Student: How does a binder grip a site made mostly of loops, where greasy and aromatic side chains lie among both acidic and basic ones? The target is GcrA, a cell cycle regulator from the Sinorhizobium/Ensifer group, or possibly one domain of it.

Its sequence is: MNEYQREFIPANAYDVQRLPYAKRLEELSPGECIWPINGGGPYLFCAAKAVGKYCPHHKARLIQKKGTHSHQ

The starting minibinder is: SRRAFARMARRTGRSAVRLLARMRRSGSPDDLDEAIDVAEELADIHPNLNFFGLNELFREYDRIIDAYLDYIFRVREALARRAAAS

Structure prediction before any mutation:
Amino acid sequence: MNEYQREFIPANAYDVQRLPYAKRLEELSPGECIWPINGGGPYLFCAAKAVGKYCPHHKARLIQKKGTHSHQ
Amino acid sequence: SRRAFARMARRTGRSAVRLLARMRRSGSPDDLDEAIDVAEELADIHPNLNFFGLNELFREYDRIIDAYLDYIFRVREALARRAAAS
């Protein structure tokens, strides 16, 4: 089975707020955030305006987690 | 575990690179759904590489995802042109 567990990065309140605007991967345009806001079937992505691959919120979330080291 | 996740991510990344090379050589639009499925899996893994401190893999995935998105967008555009011409 997969050794990867999706719960490493669980959805938060912001991700829930993004659901009405979320897109399938093939629907994204360049410059839209590719943060996966659900755990698949089908995958939905944030689609907010990105700086690089992630919008400011998800980029900040990524940087914050890196600085605190994840449990596992 | 971090080690187990890293092994899975390395295998997945190598497999994804080989598959993209085959799809590019094929040039068939029939591969689009498979390319999307792989890109979605890579995107799901990508933030976790950062959280596990796997910085080299994170940068590698960054490049692989870019290549997949480029492929997907180009095929999507080609299909759209074909549909408009019909």

Tutor: It has to cover the nonpolar patches while giving polar groups partners or access to water. Here the binder's second and third helices make most of the contacts. Every structure is predicted, and each outcome is computed from those models rather than measured.

Student: Call the best design so far the reference, beginning with this one. What does the binder mutation N48→Y do in the first trial?

Tutor: It is predicted to be harmful. On helix 2, N48 rests against the target's I9. Tyrosine also reaches the target's Y4, Q5 and F8 and hydrogen-bonds to the Q5 backbone, while binder F5 loses target Y4. The ring may displace an existing contact, but the added contacts alone would not suggest a setback.

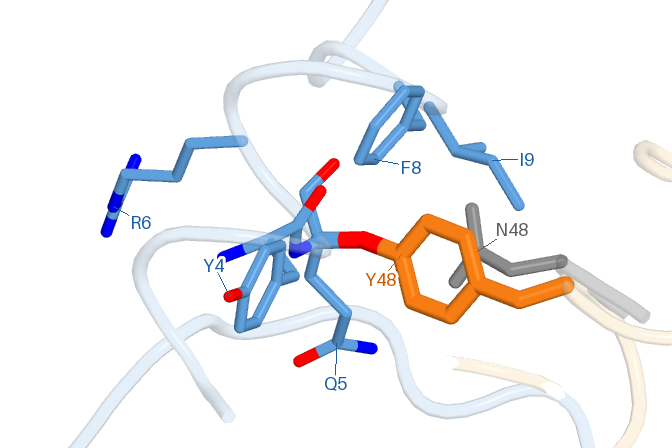
N48→Y beside target Y4, Q5, F8 and I9, with the old side chain gray, the new one orange and target residues blue. Only one of the repeated predictions is pictured each time, with dashes for its possible hydrogen bonds; the discussion ignores those that don't recur across predictions.

Student: And F73→A + R76→N, on helix 3?

Tutor: That pair is predicted to be very harmful, leaving no reliable bound arrangement. F73 covers the target's L28 and P30, and R76 hydrogen-bonds to the backbone of target E26 and L28. The shorter replacements probably cannot reach, though their effects can't be separated.

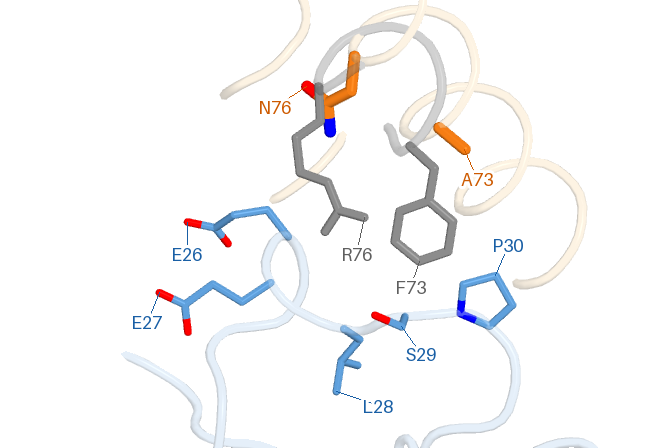
F73→A + R76→N near target E26, L28 and P30.

Student: What about I36→T + R59→D?

Tutor: This is predicted to be helpful and becomes the reference. On helix 2, threonine keeps isoleucine's contacts with target L25 and E26, and binder A39 now meets L25 too. A small, partly polar residue may suit that border between grease and charge. Binder position 59 has no lasting target contact either way, but could still contribute through overall charge.

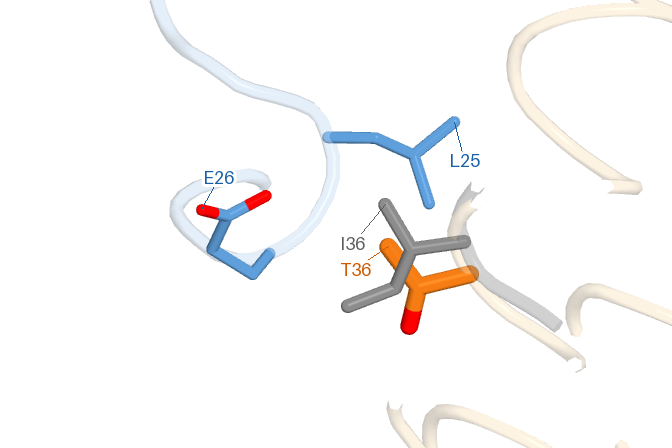
I36→T beside target L25 and E26.

Student: Suppose F73→M is made alone.

Tutor: The change is predicted to be harmful. Phenylalanine lies against the target's L28, S29 and P30, whereas methionine settles on none of them, and binder R76 loses its bond to the L28 backbone. A flat ring seems to suit this loop better than a flexible nonpolar chain.

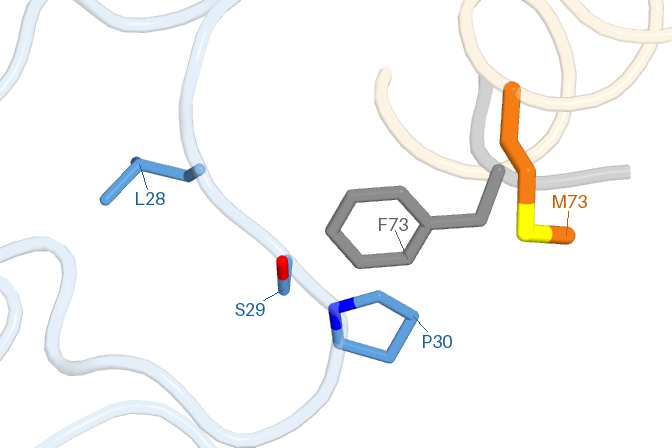
F73→M beside target L28, S29 and P30.

Student: How does F58→M + L69→Q fare?

Tutor: Together they are predicted to be strongly harmful. Both sit on helix 3. F58 leans on target L62, which methionine only grazes. L69 brushes target I34, and glutamine makes similarly faint contacts with target L28, I34 and K53. Binder P47 and N48 also lose target I9. Weaker nonpolar packing is a plausible cause, from either mutation.

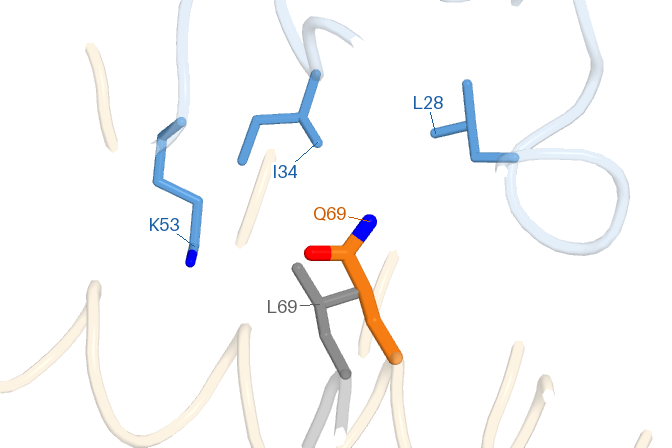
L69→Q among target L28, I34 and K53.

Student: Next is D44→F + D66→E.

Tutor: These are predicted to be harmless, with no real gain, so the reference stays. On helix 2, D44 forms a salt bridge with target R6 and touches Y43. Phenylalanine trades that bridge for packing on target F8, P36 and G39, keeping Y43. On helix 3, E66 preserves aspartate's salt bridge to target K53. Binder N48 and F52 lose contacts, so gains and losses may cancel.

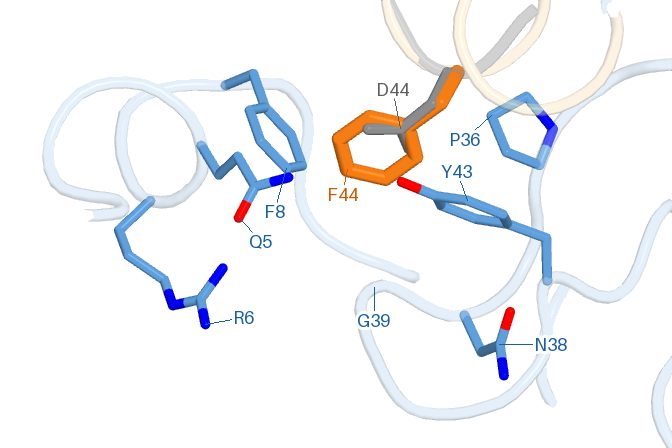
D44→F among target R6, F8, P36, G39 and Y43.

Student: What happens with E40→S?

Tutor: Serine is predicted to be helpful, and it is carried forward. On helix 2, E40 lies against target L25, Y43 and F45, with its negative charge close to target E26. Serine keeps the aromatic contacts and removes that charge, while binder E41 gains target Y43 and binder D44 gains target P36. Less repulsion and a closer fit are likely explanations.

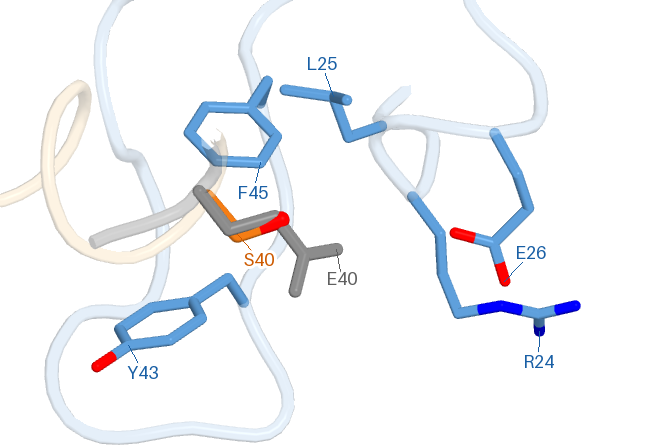
E40→S near target L25, E26, Y43 and F45.

Student: Then S40→Y + F73→K?

Tutor: The combination is predicted to be very harmful. Tyrosine adds target P36 to serine's contacts with Y43 and F45, but lysine leaves the target's S29 and P30, where F73 rests, and the binder shifts position. Crowding at one spot, the missing ring at the other, or both could be responsible.

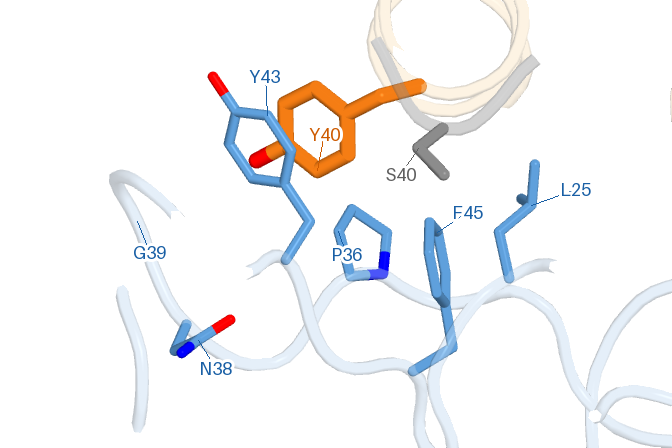
S40→Y beside target P36, Y43 and F45.

Student: And S40→W + D66→Y?

Tutor: Those are also predicted to be severely harmful, and no dependable complex emerges. Tryptophan may be too bulky for serine's place against target Y43 and F45, while tyrosine cannot replace the salt bridge from D66 to target K53.

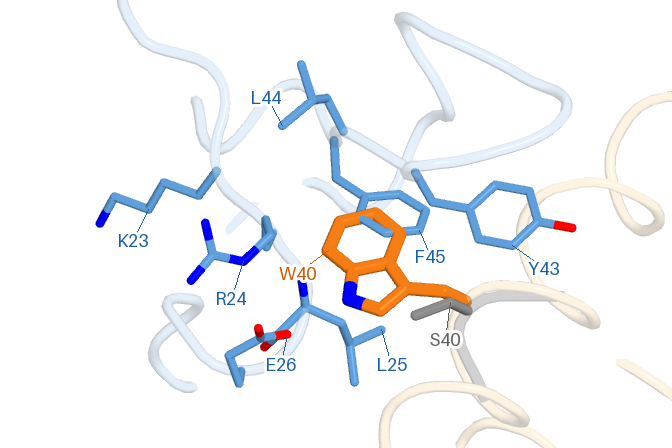
S40→W, overlaid on the reference pose, near target L25, Y43 and F45.

Student: What does T36→I + S40→E give?

Tutor: Restoring these starting residues is predicted to be very harmful. Isoleucine touches target L25 and E26 as threonine does, but glutamate again puts negative charge near E26, and the contacts that binder E41 and D44 gained with serine disappear. This agrees with E40→S, though it leaves isoleucine's share unknown.

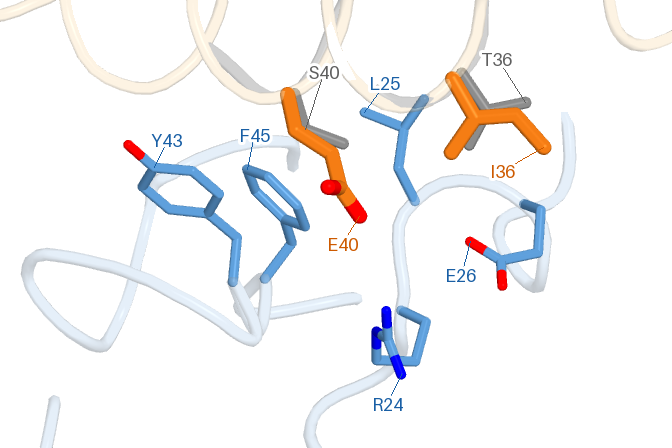
T36→I + S40→E beside target L25, E26, Y43 and F45.

Student: How about A39→H + N48→E?

Tutor: This helix 2 pair is predicted to be strongly harmful. Histidine keeps alanine's contact with target L25. N48, however, hydrogen-bonds to target Y4 and nestles against F8 and I9, and glutamate holds none of these. The binder also shifts. A charge may be unwelcome on that nonpolar patch, or the larger histidine may push the helix aside.

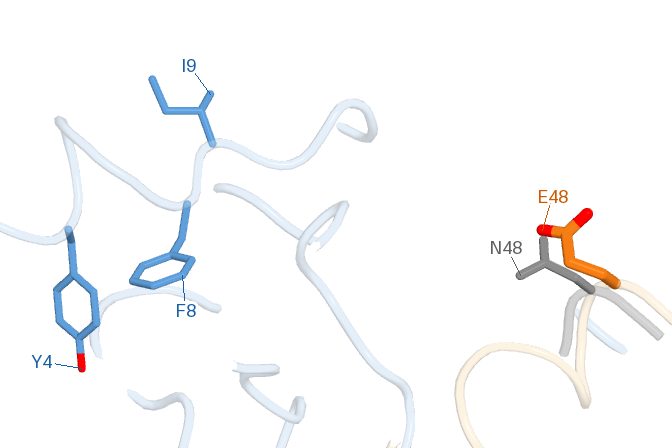
N48→E near target Y4, F8 and I9.

Student: What comes of P47→E + F52→L?

Tutor: They are predicted to be harmful. On helix 2, P47 sits against target I9, W35 and P36. Glutamate keeps those contacts and adds a salt bridge to target R6 and a hydrogen bond to W35. Leucine loses phenylalanine's contact with target F8, as does binder N48. The new polar bonds may not repay the cost of taking a charge out of water.

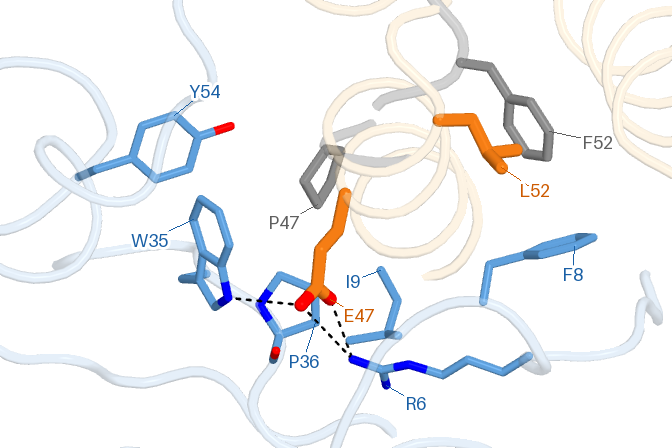
P47→E + F52→L near target R6, F8, I9, W35 and P36.

Student: And E41→V + D62→S?

Tutor: That trial is predicted to be harmless, about level with the reference, and is not adopted. On helix 2, valine touches target Y43 as glutamate does. On helix 3, serine gives up the salt bridge to target K53 but retains the backbone hydrogen bond. That bridge seems dispensable here, perhaps because binder D66 is still nearby.

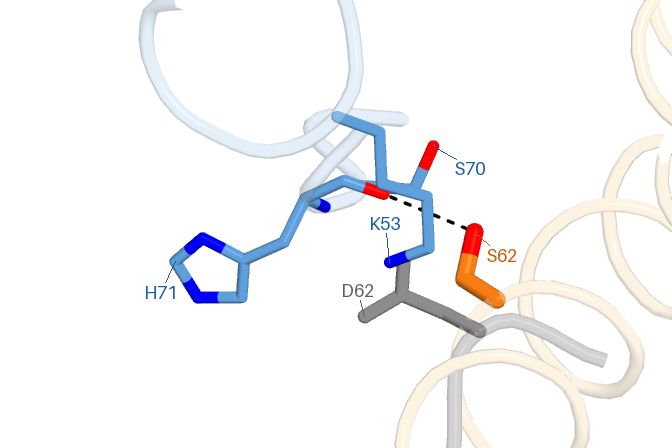
D62→S beside target K53.

Student: Consider S40→F + R76→A.

Tutor: It is predicted to be very harmful, with no convincing docked structure. Phenylalanine brings bulk to serine's spot by target Y43 and F45, and alanine cannot make arginine's hydrogen bonds to the backbone of target E26 and L28. Either could unseat the binder.

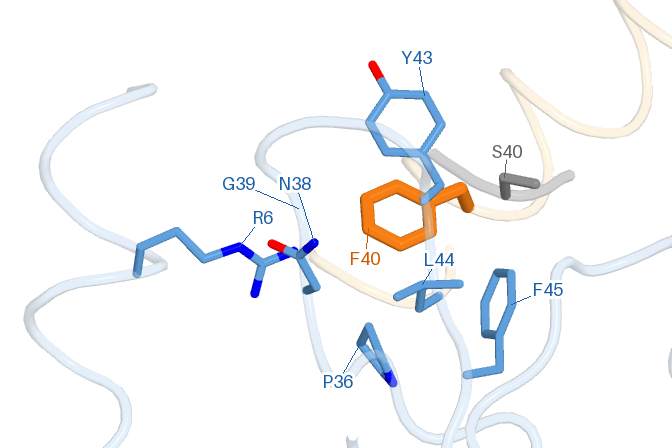
S40→F near target P36, Y43 and F45.

Student: What about D44→G + F52→L?

Tutor: This pairing is predicted to be helpful and becomes the reference. D44 rests on target P36 and Y43, while glycine only skims those and F45. Leucine this time keeps the contact with target F8. Binder F51 gains target W35, and binder N55 gains target K65. Removing the aspartate may let the helix settle differently, but neither mutation is tested alone, and leucine's effect may depend on its partner.

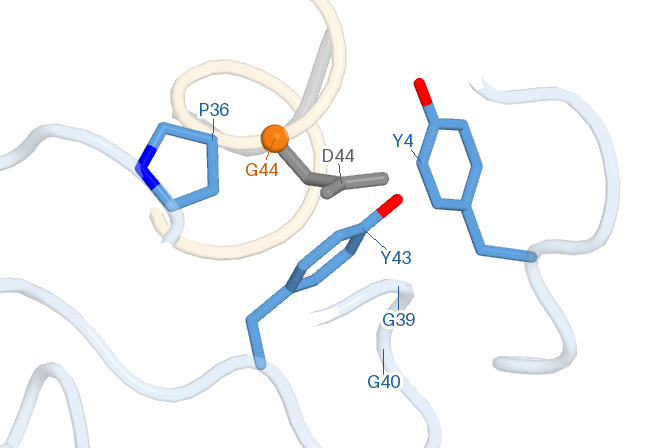
D44→G beside target P36 and Y43.

Student: How does N50→D + D62→P turn out?

Tutor: Both together are predicted to be severely harmful, and the binding pose becomes uncertain. On helix 2, N50 touches target L62 and I63 and hydrogen-bonds to the I63 backbone. Aspartate lacks asparagine's side-chain hydrogen donor. Proline removes the salt bridge from D62 to target K53 and may bend helix 3, disturbing the backbone bond that serine preserves.

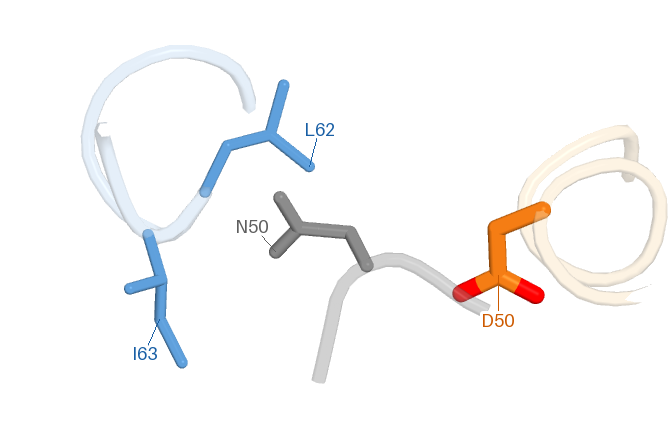
N50→D, overlaid on the reference pose, beside target L62 and I63.

Student: And H46→K + P47→A?

Tutor: These helix 2 neighbours are predicted to be very harmful as a pair, again without a trustworthy pose. H46 hydrogen-bonds to target Y54, and P47 fits against target I9, W35 and P36. Flexible lysine may miss that bond, and alanine offers less surface than proline.

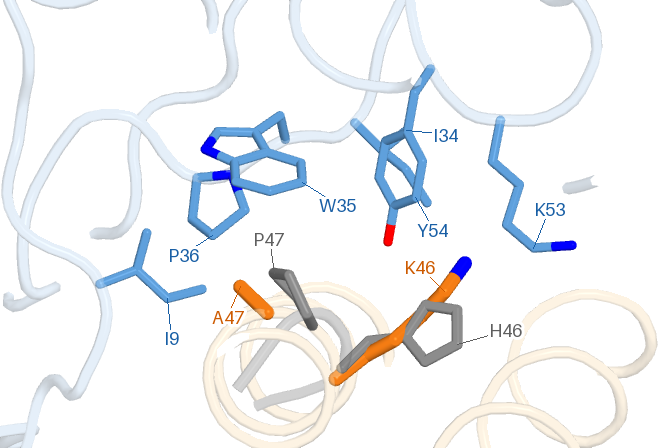
H46→K + P47→A, overlaid on the reference pose, near target I9, W35, P36 and Y54.

Student: What does T36→I + F73→W do?

Tutor: It is predicted to be harmful. Isoleucine still meets target L25 and E26, and tryptophan still covers target S29 and P30, so the direct contacts don't explain it. Farther away, binder N48 loses target I9 and binder F51 loses W35, which may reflect a slightly altered fit.

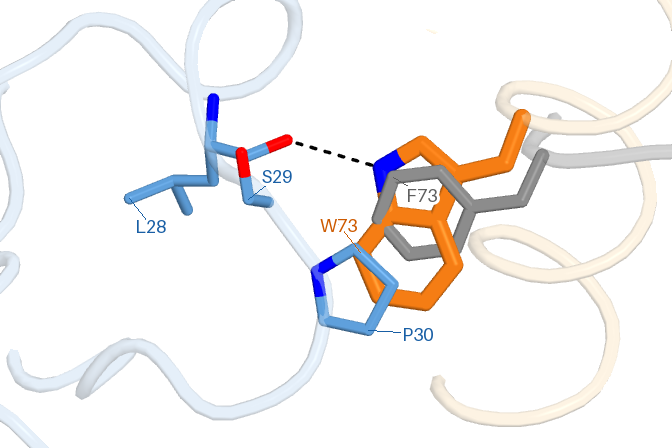
F73→W beside target L28, S29 and P30.

Student: And A43→V + R76→G?

Tutor: That pair is predicted to be strongly harmful. On helix 2, valine adds target I34 to alanine's contact with F45. Glycine loses arginine's hydrogen bonds to the backbone of target E26 and L28, and can destabilize a helix. The lost bonds are a likely cause, though valine might also crowd its spot.

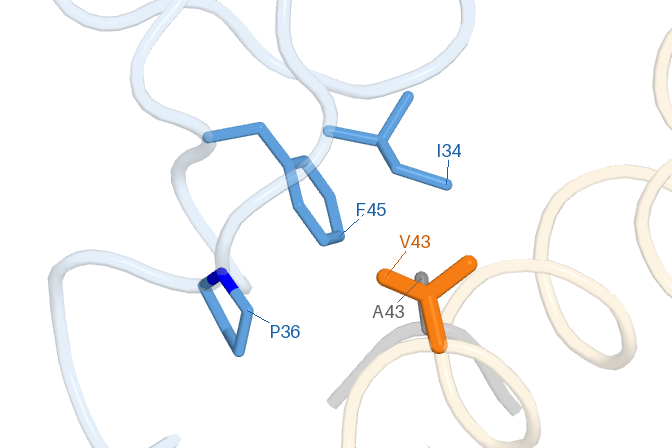
A43→V beside target I34, P36 and F45.

Student: Which design is best overall?

Tutor: The one carrying I36→T + E40→S + D44→G + F52→L + R59→D. Its interface is modelled with confidence, and it is predicted to bind far better than the start.

Its sequence is: SRRAFARMARRTGRSAVRLLARMRRSGSPDDLDEATDVASELAGIHPNLNFLGLNELFDEYDRIIDAYLDYIFRVREALARRAAAS

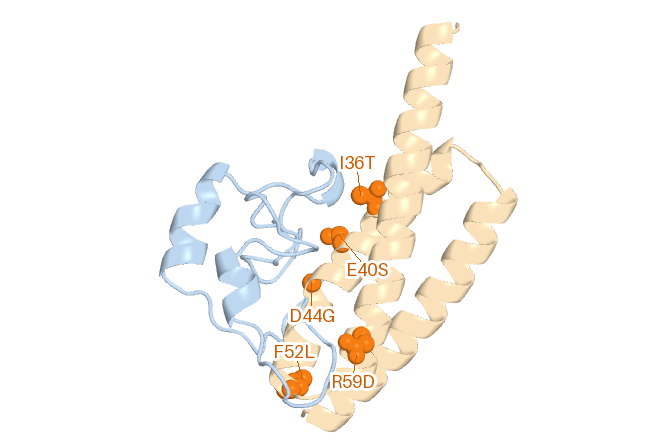
The final complex, with the target pale blue, the binder pale orange and side chains that differ from the start as orange spheres.

Student: So what does this target want from a binder?

Tutor: The predictions favor small residues where helix 2 passes the target's L25, E26, Y43 and F45. Serine at binder position 40 has the most direct support, accompanied by T36, A43 and G44. Glutamate at 40 is disfavored, and so is every combination placing an aromatic ring there.

Further along, the favored design sets binder P47, N48, F51 and L52 against the nonpolar patch of target F8, I9, W35 and P36. Binder H46 and N50 supply hydrogen bonds to target Y54 and the I63 backbone. Tyrosine at 48 is disfavored, as are the combinations with glutamate at 47 or 48.

On helix 3, the predictions favor phenylalanine at 73 over the target's P30 loop, with F58 on target L62 and an acid at 66 facing target K53. They also favor keeping R76 bonded to the backbone of target E26 and L28, since every trial replacing it fares much worse, although always alongside another mutation. Overall, they favor preserving these contacts and avoiding like charges side by side, rather than adding bulk simply to touch more of the target.